The target is a DUF309 domain-containing protein from Ignavibacteria, and the sequence used here may be just one domain of it.

Target sequence: MNFQDELLKGVALFNDHEFFQAHDVFEDIWMECKNEEKLFFQGMVQISVGCFHAISGNMRGANSQLEKGIEKLKKFSPLHRKIDLKSLIIDINVLSLEVKKQINDKVGIGYESFPKIKLNLS

The site is mostly helical. It offers an acidic patch (D24, E27, D28) beside W30 and M31, a largely hydrophobic surface (F20, V45, V49, F52), and polar residues including H23, H53, S56, N58, Q65 and K68. The binder is a 66-residue minibinder that meets this site with its first and fourth helices.

Starting binder: SKRARLDFYFDLIGVDPEEARLQPEPIEDFARAFAGARTLREQRAAYRPFFRFMDEFRARRRRRRR

Co-folded model of the target and the binder:
Amino acid sequence: MNFQDELLKGVALFNDHEFFQAHDVFEDIWMECKNEEKLFFQGMVQISVGCFHAISGNMRGANSQLEKGIEKLKKFSPLHRKIDLKSLIIDINVLSLEVKKQINDKVGIGYESFPKIKLNLS
Amino acid sequence: SKRARLDFYFDLIGVDPEEARLQPEPIEDFARAFAGARTLREQRAAYRPFFRFMDEFRARRRRRRR
Repeated sequence: MNFQDELLKGVALFNDHEFFQAHDVFEDIWMECKNEEKLFFQGMVQISVGCFHAISGNMRGANSQLEKGIEKLKKFSPLHRKIDLKSLIIDINVLSLEVKKQINDKVGIGYESFPKIKLNLS
Repeated sequence: SKRARLDFYFDLIGVDPEEARLQPEPIEDFARAFAGARTLREQRAAYRPFFRFMDEFRARRRRRRR
């Protein structure tokens, strides 16, 4: 049971700010995977949806999903399936601070504020 | 469990109480479709249209408030 090719497809979509499509890919994997991998991919789905909400202006939904996603992904930090989770979690926390500032005063979040998923290809 | 998956999907969409008051029928339609869904694929099939509906509803509300 190797989902690495599909994971990389989801990563590419995420890094291109296609967050709804990225969550679809991670959810496809989630439906097929088992055990601890279900928790990991739930976290990836939540991060993707959180970023989707943030870019769409739903800051309460973004805040909620980013926090829940971080909680799940921390269990797999610092490295899982070649993904640098330590770096990703740091970047998501930075985004989450901006999202919280904008819950009641929405000015928008620029693409430069969104995390990129980095691969550790060692 | 099926109930945990329903809660997970509601969480993903993030419907707040005001939205629930304004859009009761789509929420009821989703809950009914999900209850009748027996497979993970059917459950996802109920979820996706509801997510898109709420996203479009929020986009329309933002345009009206400009």

Every structure here is predicted, and every verdict on binding is computed from those models rather than measured. Each step makes one or more swaps in the current lead, the best design so far, and is judged against it.

The first step makes Y47W, F51Y and R52I, and predicted affinity decreases. In the starting binder, all on helix 4, Y47 hydrogen-bonds to the target's H23, F51 lies against the target's F20, V49 and F52, and R52 just brushes F20. The variant cannot be placed on the target with confidence, so its new contacts are unknown. Tryptophan removes a hydrogen-bonding hydroxyl at 47, while tyrosine adds one in greasy surroundings at 51. Either could be costly, but swaps made together cannot be blamed separately.

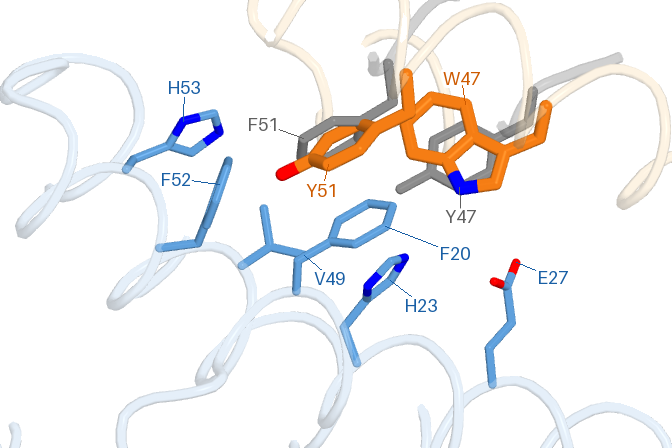
Binder swaps F51Y and Y47W near target F20, H23, E27, V49, F52 and H53, with old side chains in gray, new ones in orange and target residues in blue. These views use one predicted model apiece and draw its polar contacts as dashes; the text goes by what most predictions agree on, which may be fewer bonds.

With D55L and R58L, computed binding goes down. Further along helix 4, the binder's D55 rests on the target's F52, and its R58 lies along the target's N58. Leucine looks a reasonable partner for an aromatic ring but a poorer one for a polar amide. No reliable model of the complex emerges to check that reading, and the starting design remains the current lead.

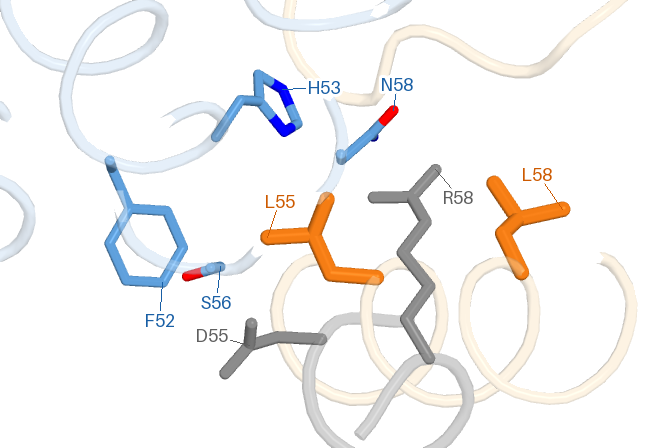
Binder swaps D55L and R58L, with target F52, H53, S56 and N58.

Next comes R44K alone, and predicted affinity increases. The binder's R44 reaches from helix 4 into the acidic patch, forming salt bridges with D24, E27 and D28 and a hydrogen bond to the backbone of D24. Lysine keeps all of this except the bridge to E27, a residue it still leans against. Elsewhere, the binder's D11 gains a further hydrogen bond to the target's Q65. The smaller charged tip may fit the patch more comfortably, though the contacts do not fully explain the gain. K44 is carried forward.

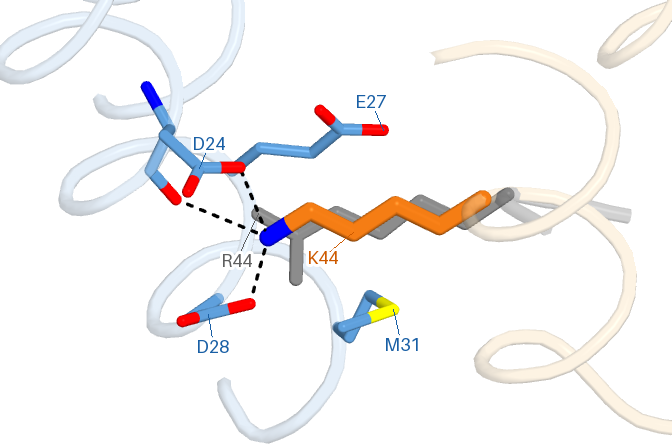
Binder swap R44K, with target D24, E27, D28 and M31.

The combination D11N, R41F and R62H sends computed binding sharply down. In the current lead, D11 on helix 1 hydrogen-bonds to the target's Q65 and forms a salt bridge with K68. On helix 4, R41 only grazes the target's M31, and R62 hydrogen-bonds to the backbone of S56. Asparagine gives up the charge that pairs with K68, and histidine lacks arginine's reach. Both are plausible costs, but the variant has no dependable placement to confirm them.

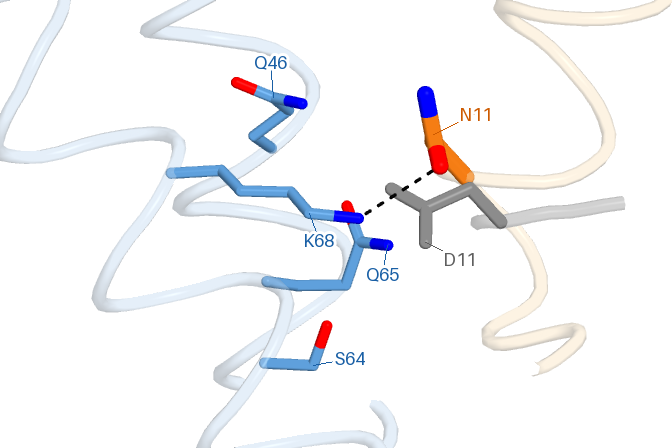
Binder swap D11N, with target Q46, S64, Q65 and K68.

D11E together with R58M brings a large decrease in predicted affinity. Glutamate keeps the salt bridge to the target's K68 and the backbone hydrogen bond to Q65, but loses the additional bond to Q65 that aspartate makes. Methionine at binder position 58 leaves the target's N58 and finds no lasting partner. New contacts from the binder's K44 to M31 and its D55 to H53 do not make up the difference. Keeping a charge may not be enough when side-chain length changes, though R58M could equally be responsible.

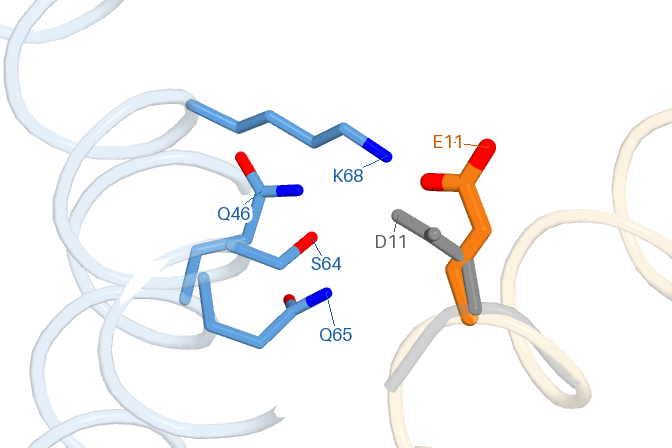
Binder swap D11E, with target Q46, S64, Q65 and K68.

On its own, F51I makes computed binding go down steeply. The binder's phenylalanine spans the target's F20, V49 and F52, whereas isoleucine reaches only F20. The binder's F8 also loses touch with the target's V45, and small gains at M31 and S56 do not compensate. Because this swap is isolated, the lesson is firmer: a short, branched side chain apparently cannot cover the surface that the broad ring does.

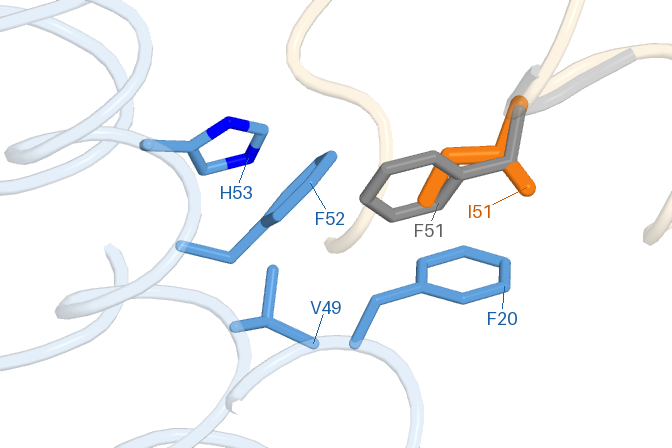
Binder swap F51I, with target F20, V49, F52 and H53.

The next step combines I13V, L40Q and D55V, and predicted affinity increases. Binder residue 13, on helix 1, skims the target's H53 and N58 both before and after. Glutamine at 40 lies against the target's M31 as leucine did, and valine at 55 takes over aspartate's contact with F52. The binder's F8 also picks up the target's W30. Replacing a carboxylate with a small nonpolar group beside an aromatic ring makes chemical sense, which suggests that the earlier D55L variant suffered from leucine's size or from the accompanying R58L. No swap here is isolated, and all three enter the current lead.

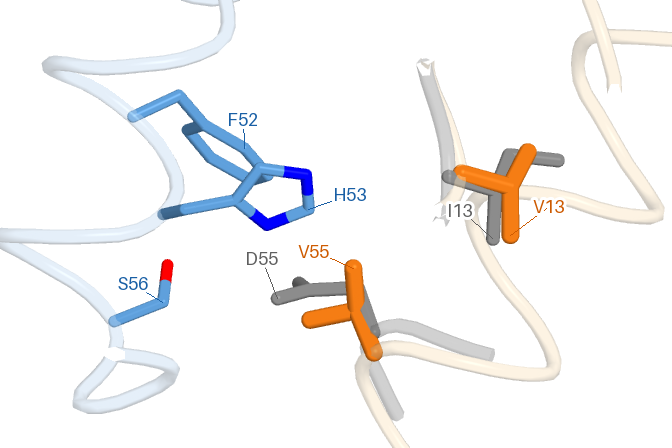
Binder swaps D55V and I13V, with target F52, H53 and S56.

After K2Q and Q43E, computed binding goes up. Neither binder position, on helices 1 and 4 respectively, holds a persistent target contact before or after. Yet the interface shifts: the binder's K44 now forms a salt bridge with E27, its Y9 gains contact with W30 while losing a hydrogen bond to E27, and its Q40 leaves M31. The swaps make the binder less positive and may subtly alter how its helices sit, but the cause is uncertain. Both are kept.

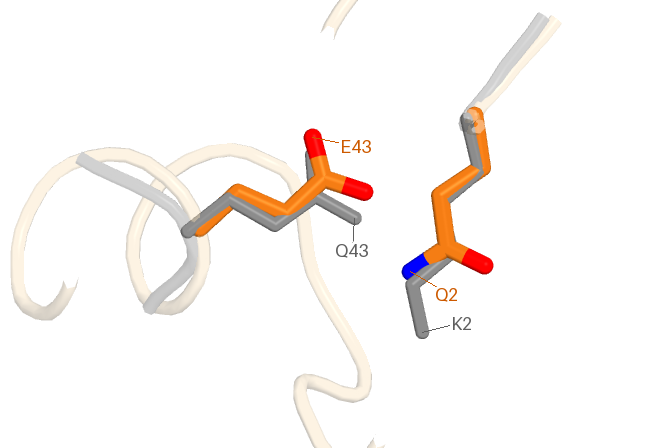
Binder swaps K2Q and Q43E, with no target residue near enough to be drawn.

Predicted affinity decreases greatly with R5H, V13M and K44E. In the current lead, R5 on helix 1 lies against the target's W30, V13 is at the fringe of the interface, and K44 pairs with D24, E27 and D28. The variant yields no trustworthy arrangement on the target. Charge reversal is the likeliest culprit, since glutamate would face a cluster of like charges, although the other swaps may contribute.

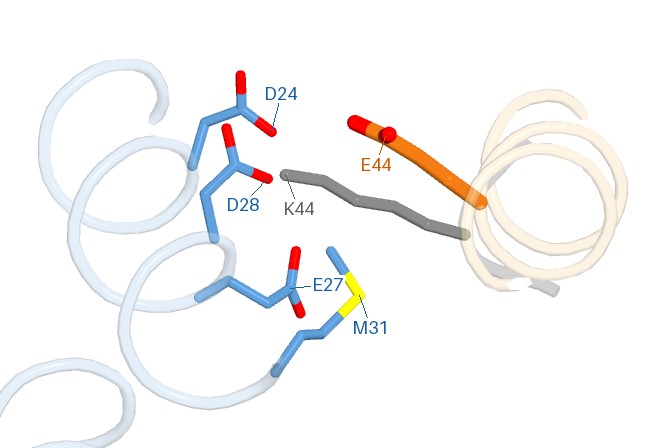
Binder swap K44E, with the variant laid onto the earlier design's pose, and target D24, E27, D28 and M31.

F51L follows as a single swap, and computed binding goes down. By now the binder's F51 touches the target's H53 as well as F20, V49 and F52. Leucine holds on to F20 and F52 but lets go of V49 and H53. Elsewhere, the binder's Y47 settles against H23 and its Y9 loses W30. Leucine covers more than isoleucine did and the penalty is milder, though the two are judged against different leads. Both results suggest that hydrophobicity alone does not replace the ring's reach.

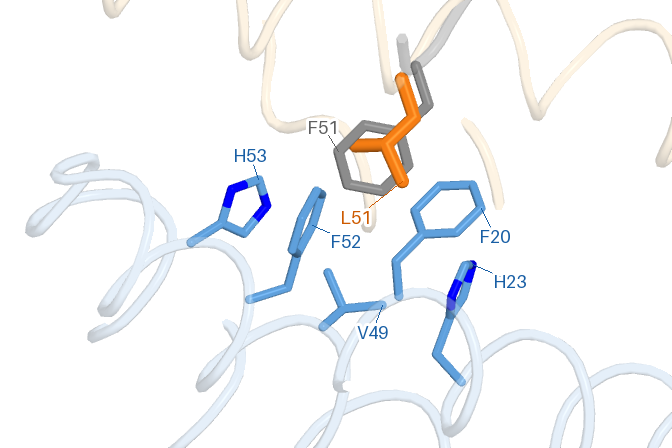
Binder swap F51L, with target F20, H23, V49, F52 and H53.

Pairing R5Y with F8L on helix 1 gives a steep decrease in predicted affinity. The binder's F8 nestles among the target's W30, Q42, V45 and Q46, with R5 also against W30. The modelled complex becomes too uncertain to read. Leucine may underfill the space around position 8, and tyrosine may not reproduce the way a flexible, positive arginine lies on a tryptophan ring.

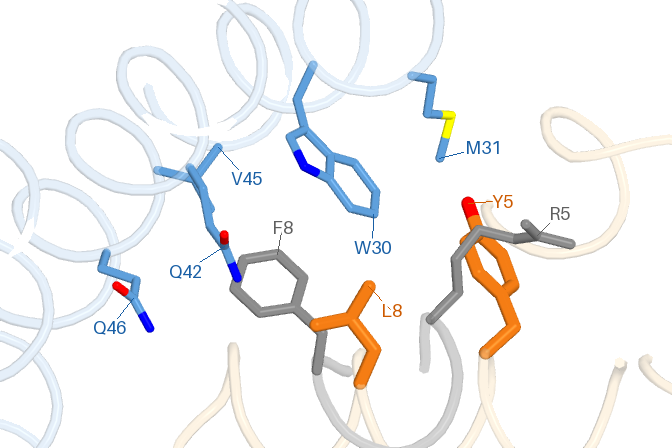
Binder swaps F8L and R5Y, with target W30, M31, Q42, V45 and Q46.

For K44R, F51Y and R62N, computed binding goes far down. Arginine at 44 makes the same contacts with the acidic patch as lysine, and tyrosine at 51 has the same neighbours as phenylalanine. The visible losses are that the binder's N62 no longer hydrogen-bonds to the backbone of S56 and its Y9 comes away from E27. These hardly explain so large a drop. Undoing the favourable R44K and placing a hydroxyl on a hydrophobic surface may add costs that a roll call of neighbours misses.

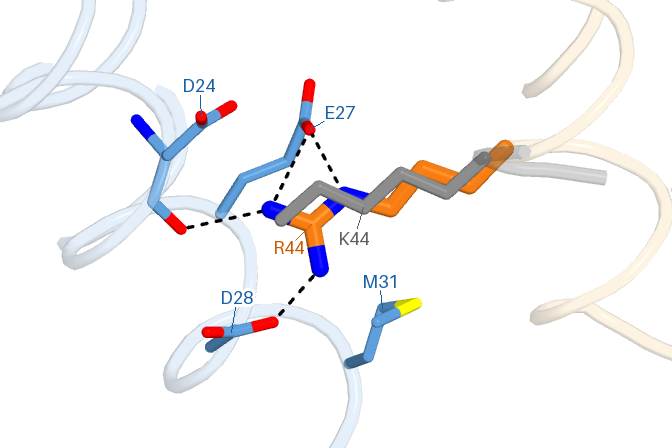
Binder swap K44R, with target D24, E27, D28 and M31.

A46V, R60A and R65Q leave predicted affinity about the same. None of these helix 4 positions on the binder engages the target consistently, with either the old or the new side chain. The binder's D11 sits less snugly against the target's K68 but keeps the salt bridge. With nothing gained, the current lead stands.

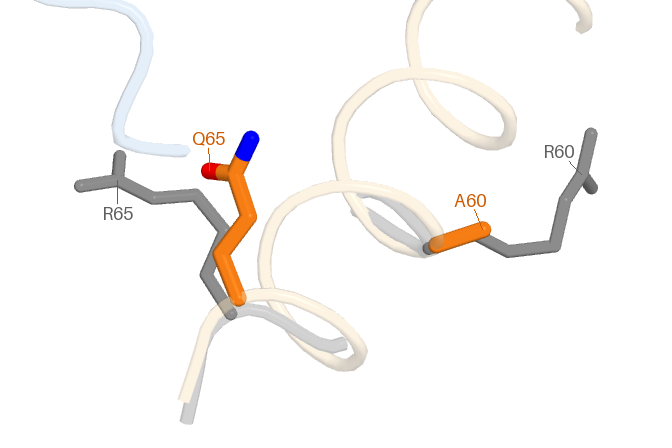
Binder swaps R65Q and R60A, with no target residue near enough to be drawn.

Computed binding holds roughly level after E25Q and R66Q. The binder's residue 25 is on helix 3 and residue 66 is at the end of the chain, and neither has a regular partner on the target in either form. Their charges appear to matter little, at least when removed together, and the swaps are not adopted.

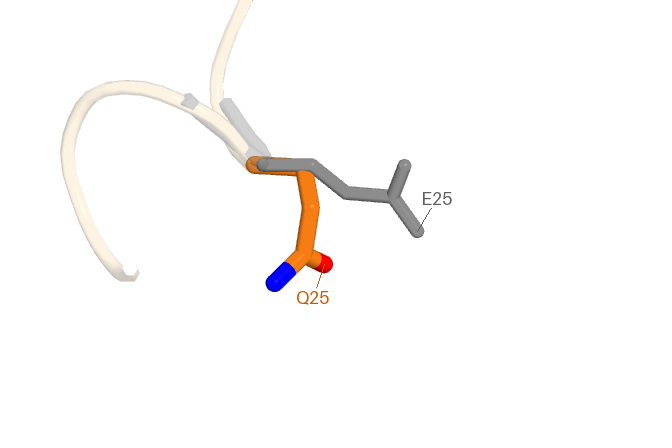
Binder swap E25Q, with no target residue near enough to be drawn.

With V13L, R48Y and R62N, predicted affinity decreases sharply. Leucine at 13 stays as peripheral as valine. On helix 4, R48 trades its salt bridge to the target's D24 for a tyrosine contact with F20, and N62 merely brushes S56 and G57 where arginine made a hydrogen bond. The binder's D11 also loses its additional bond to Q65 and F51 slips off H53, although Y9 regains its bond to E27. The lost polar links probably outweigh the new aromatic contact.

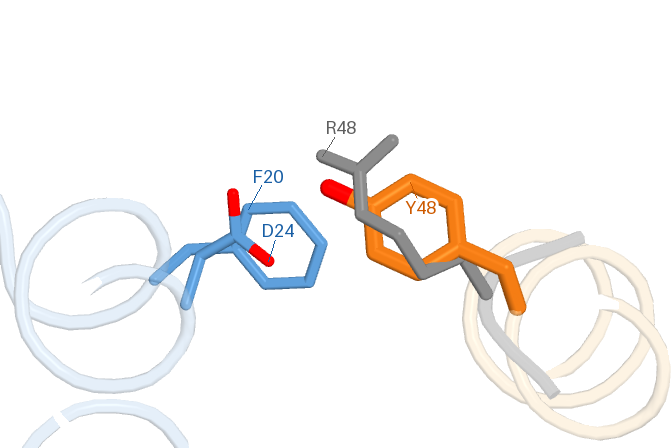
Binder swap R48Y, with target F20 and D24.

R60A by itself leaves computed binding essentially unchanged. Neither arginine nor alanine at this helix 4 position keeps contact with the target, in agreement with the earlier step that included this swap. The current lead retains R60.

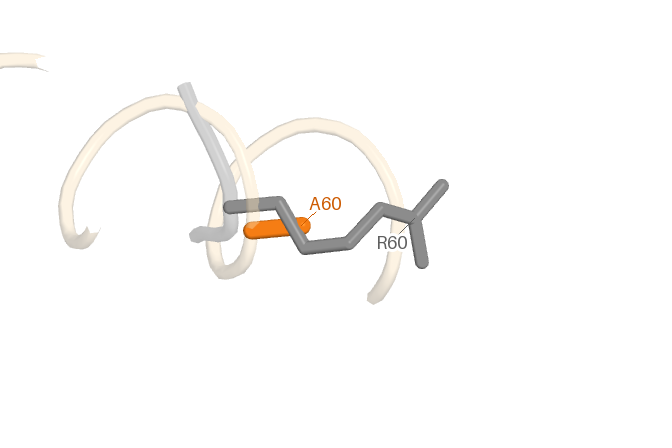
Binder swap R60A, with no target residue near enough to be drawn.

The best design overall carries K2Q, I13V, L40Q, Q43E, R44K and D55V. Its predicted affinity is far higher than that of the starting binder, and its interface is modelled with confidence.

Final binder: SQRARLDFYFDLVGVDPEEARLQPEPIEDFARAFAGARTQREEKAAYRPFFRFMVEFRARRRRRRR

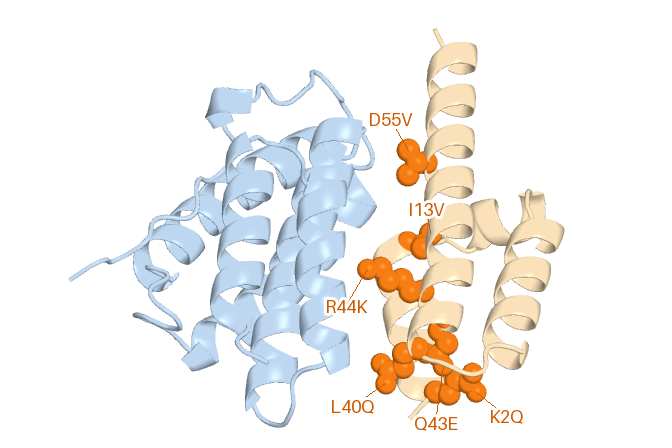
The whole final complex, with the target in pale blue, the binder in pale orange and the side chains that differ from the start as orange spheres.

For this target, the predictions favour a binder with a firm hydrophobic centre and well-matched charges around it. The clearest preferences come from single swaps. Binder position 51 does best with phenylalanine, spread across the target's F20, V49, F52 and H53, and position 44 does better with lysine than arginine against D24, E27 and D28.

The rest is inferred from contacts and combined swaps. On the binder's helix 1, the models favour F8 among the target's W30, Q42, V45 and Q46, with R5 and Y9 against W30, L12 against V45 and V49, and a short acidic D11 for Q65 and K68. On helix 4, they favour Y47 bonded to the target's H23, R48 paired with D24, a small nonpolar V55 on F52, and long arginines at 58 and 62 to reach N58 and the backbone of S56.

The predictions argue against aliphatic replacements at binder position 51 and, less directly, against tyrosine there, a smaller side chain at 8, a negative charge at 44, or giving up D11 or the arginines at 5, 48, 58 and 62. Positions away from the interface, such as 60, mostly tolerate change, though the predicted gain with K2Q and Q43E suggests they are still worth exploring.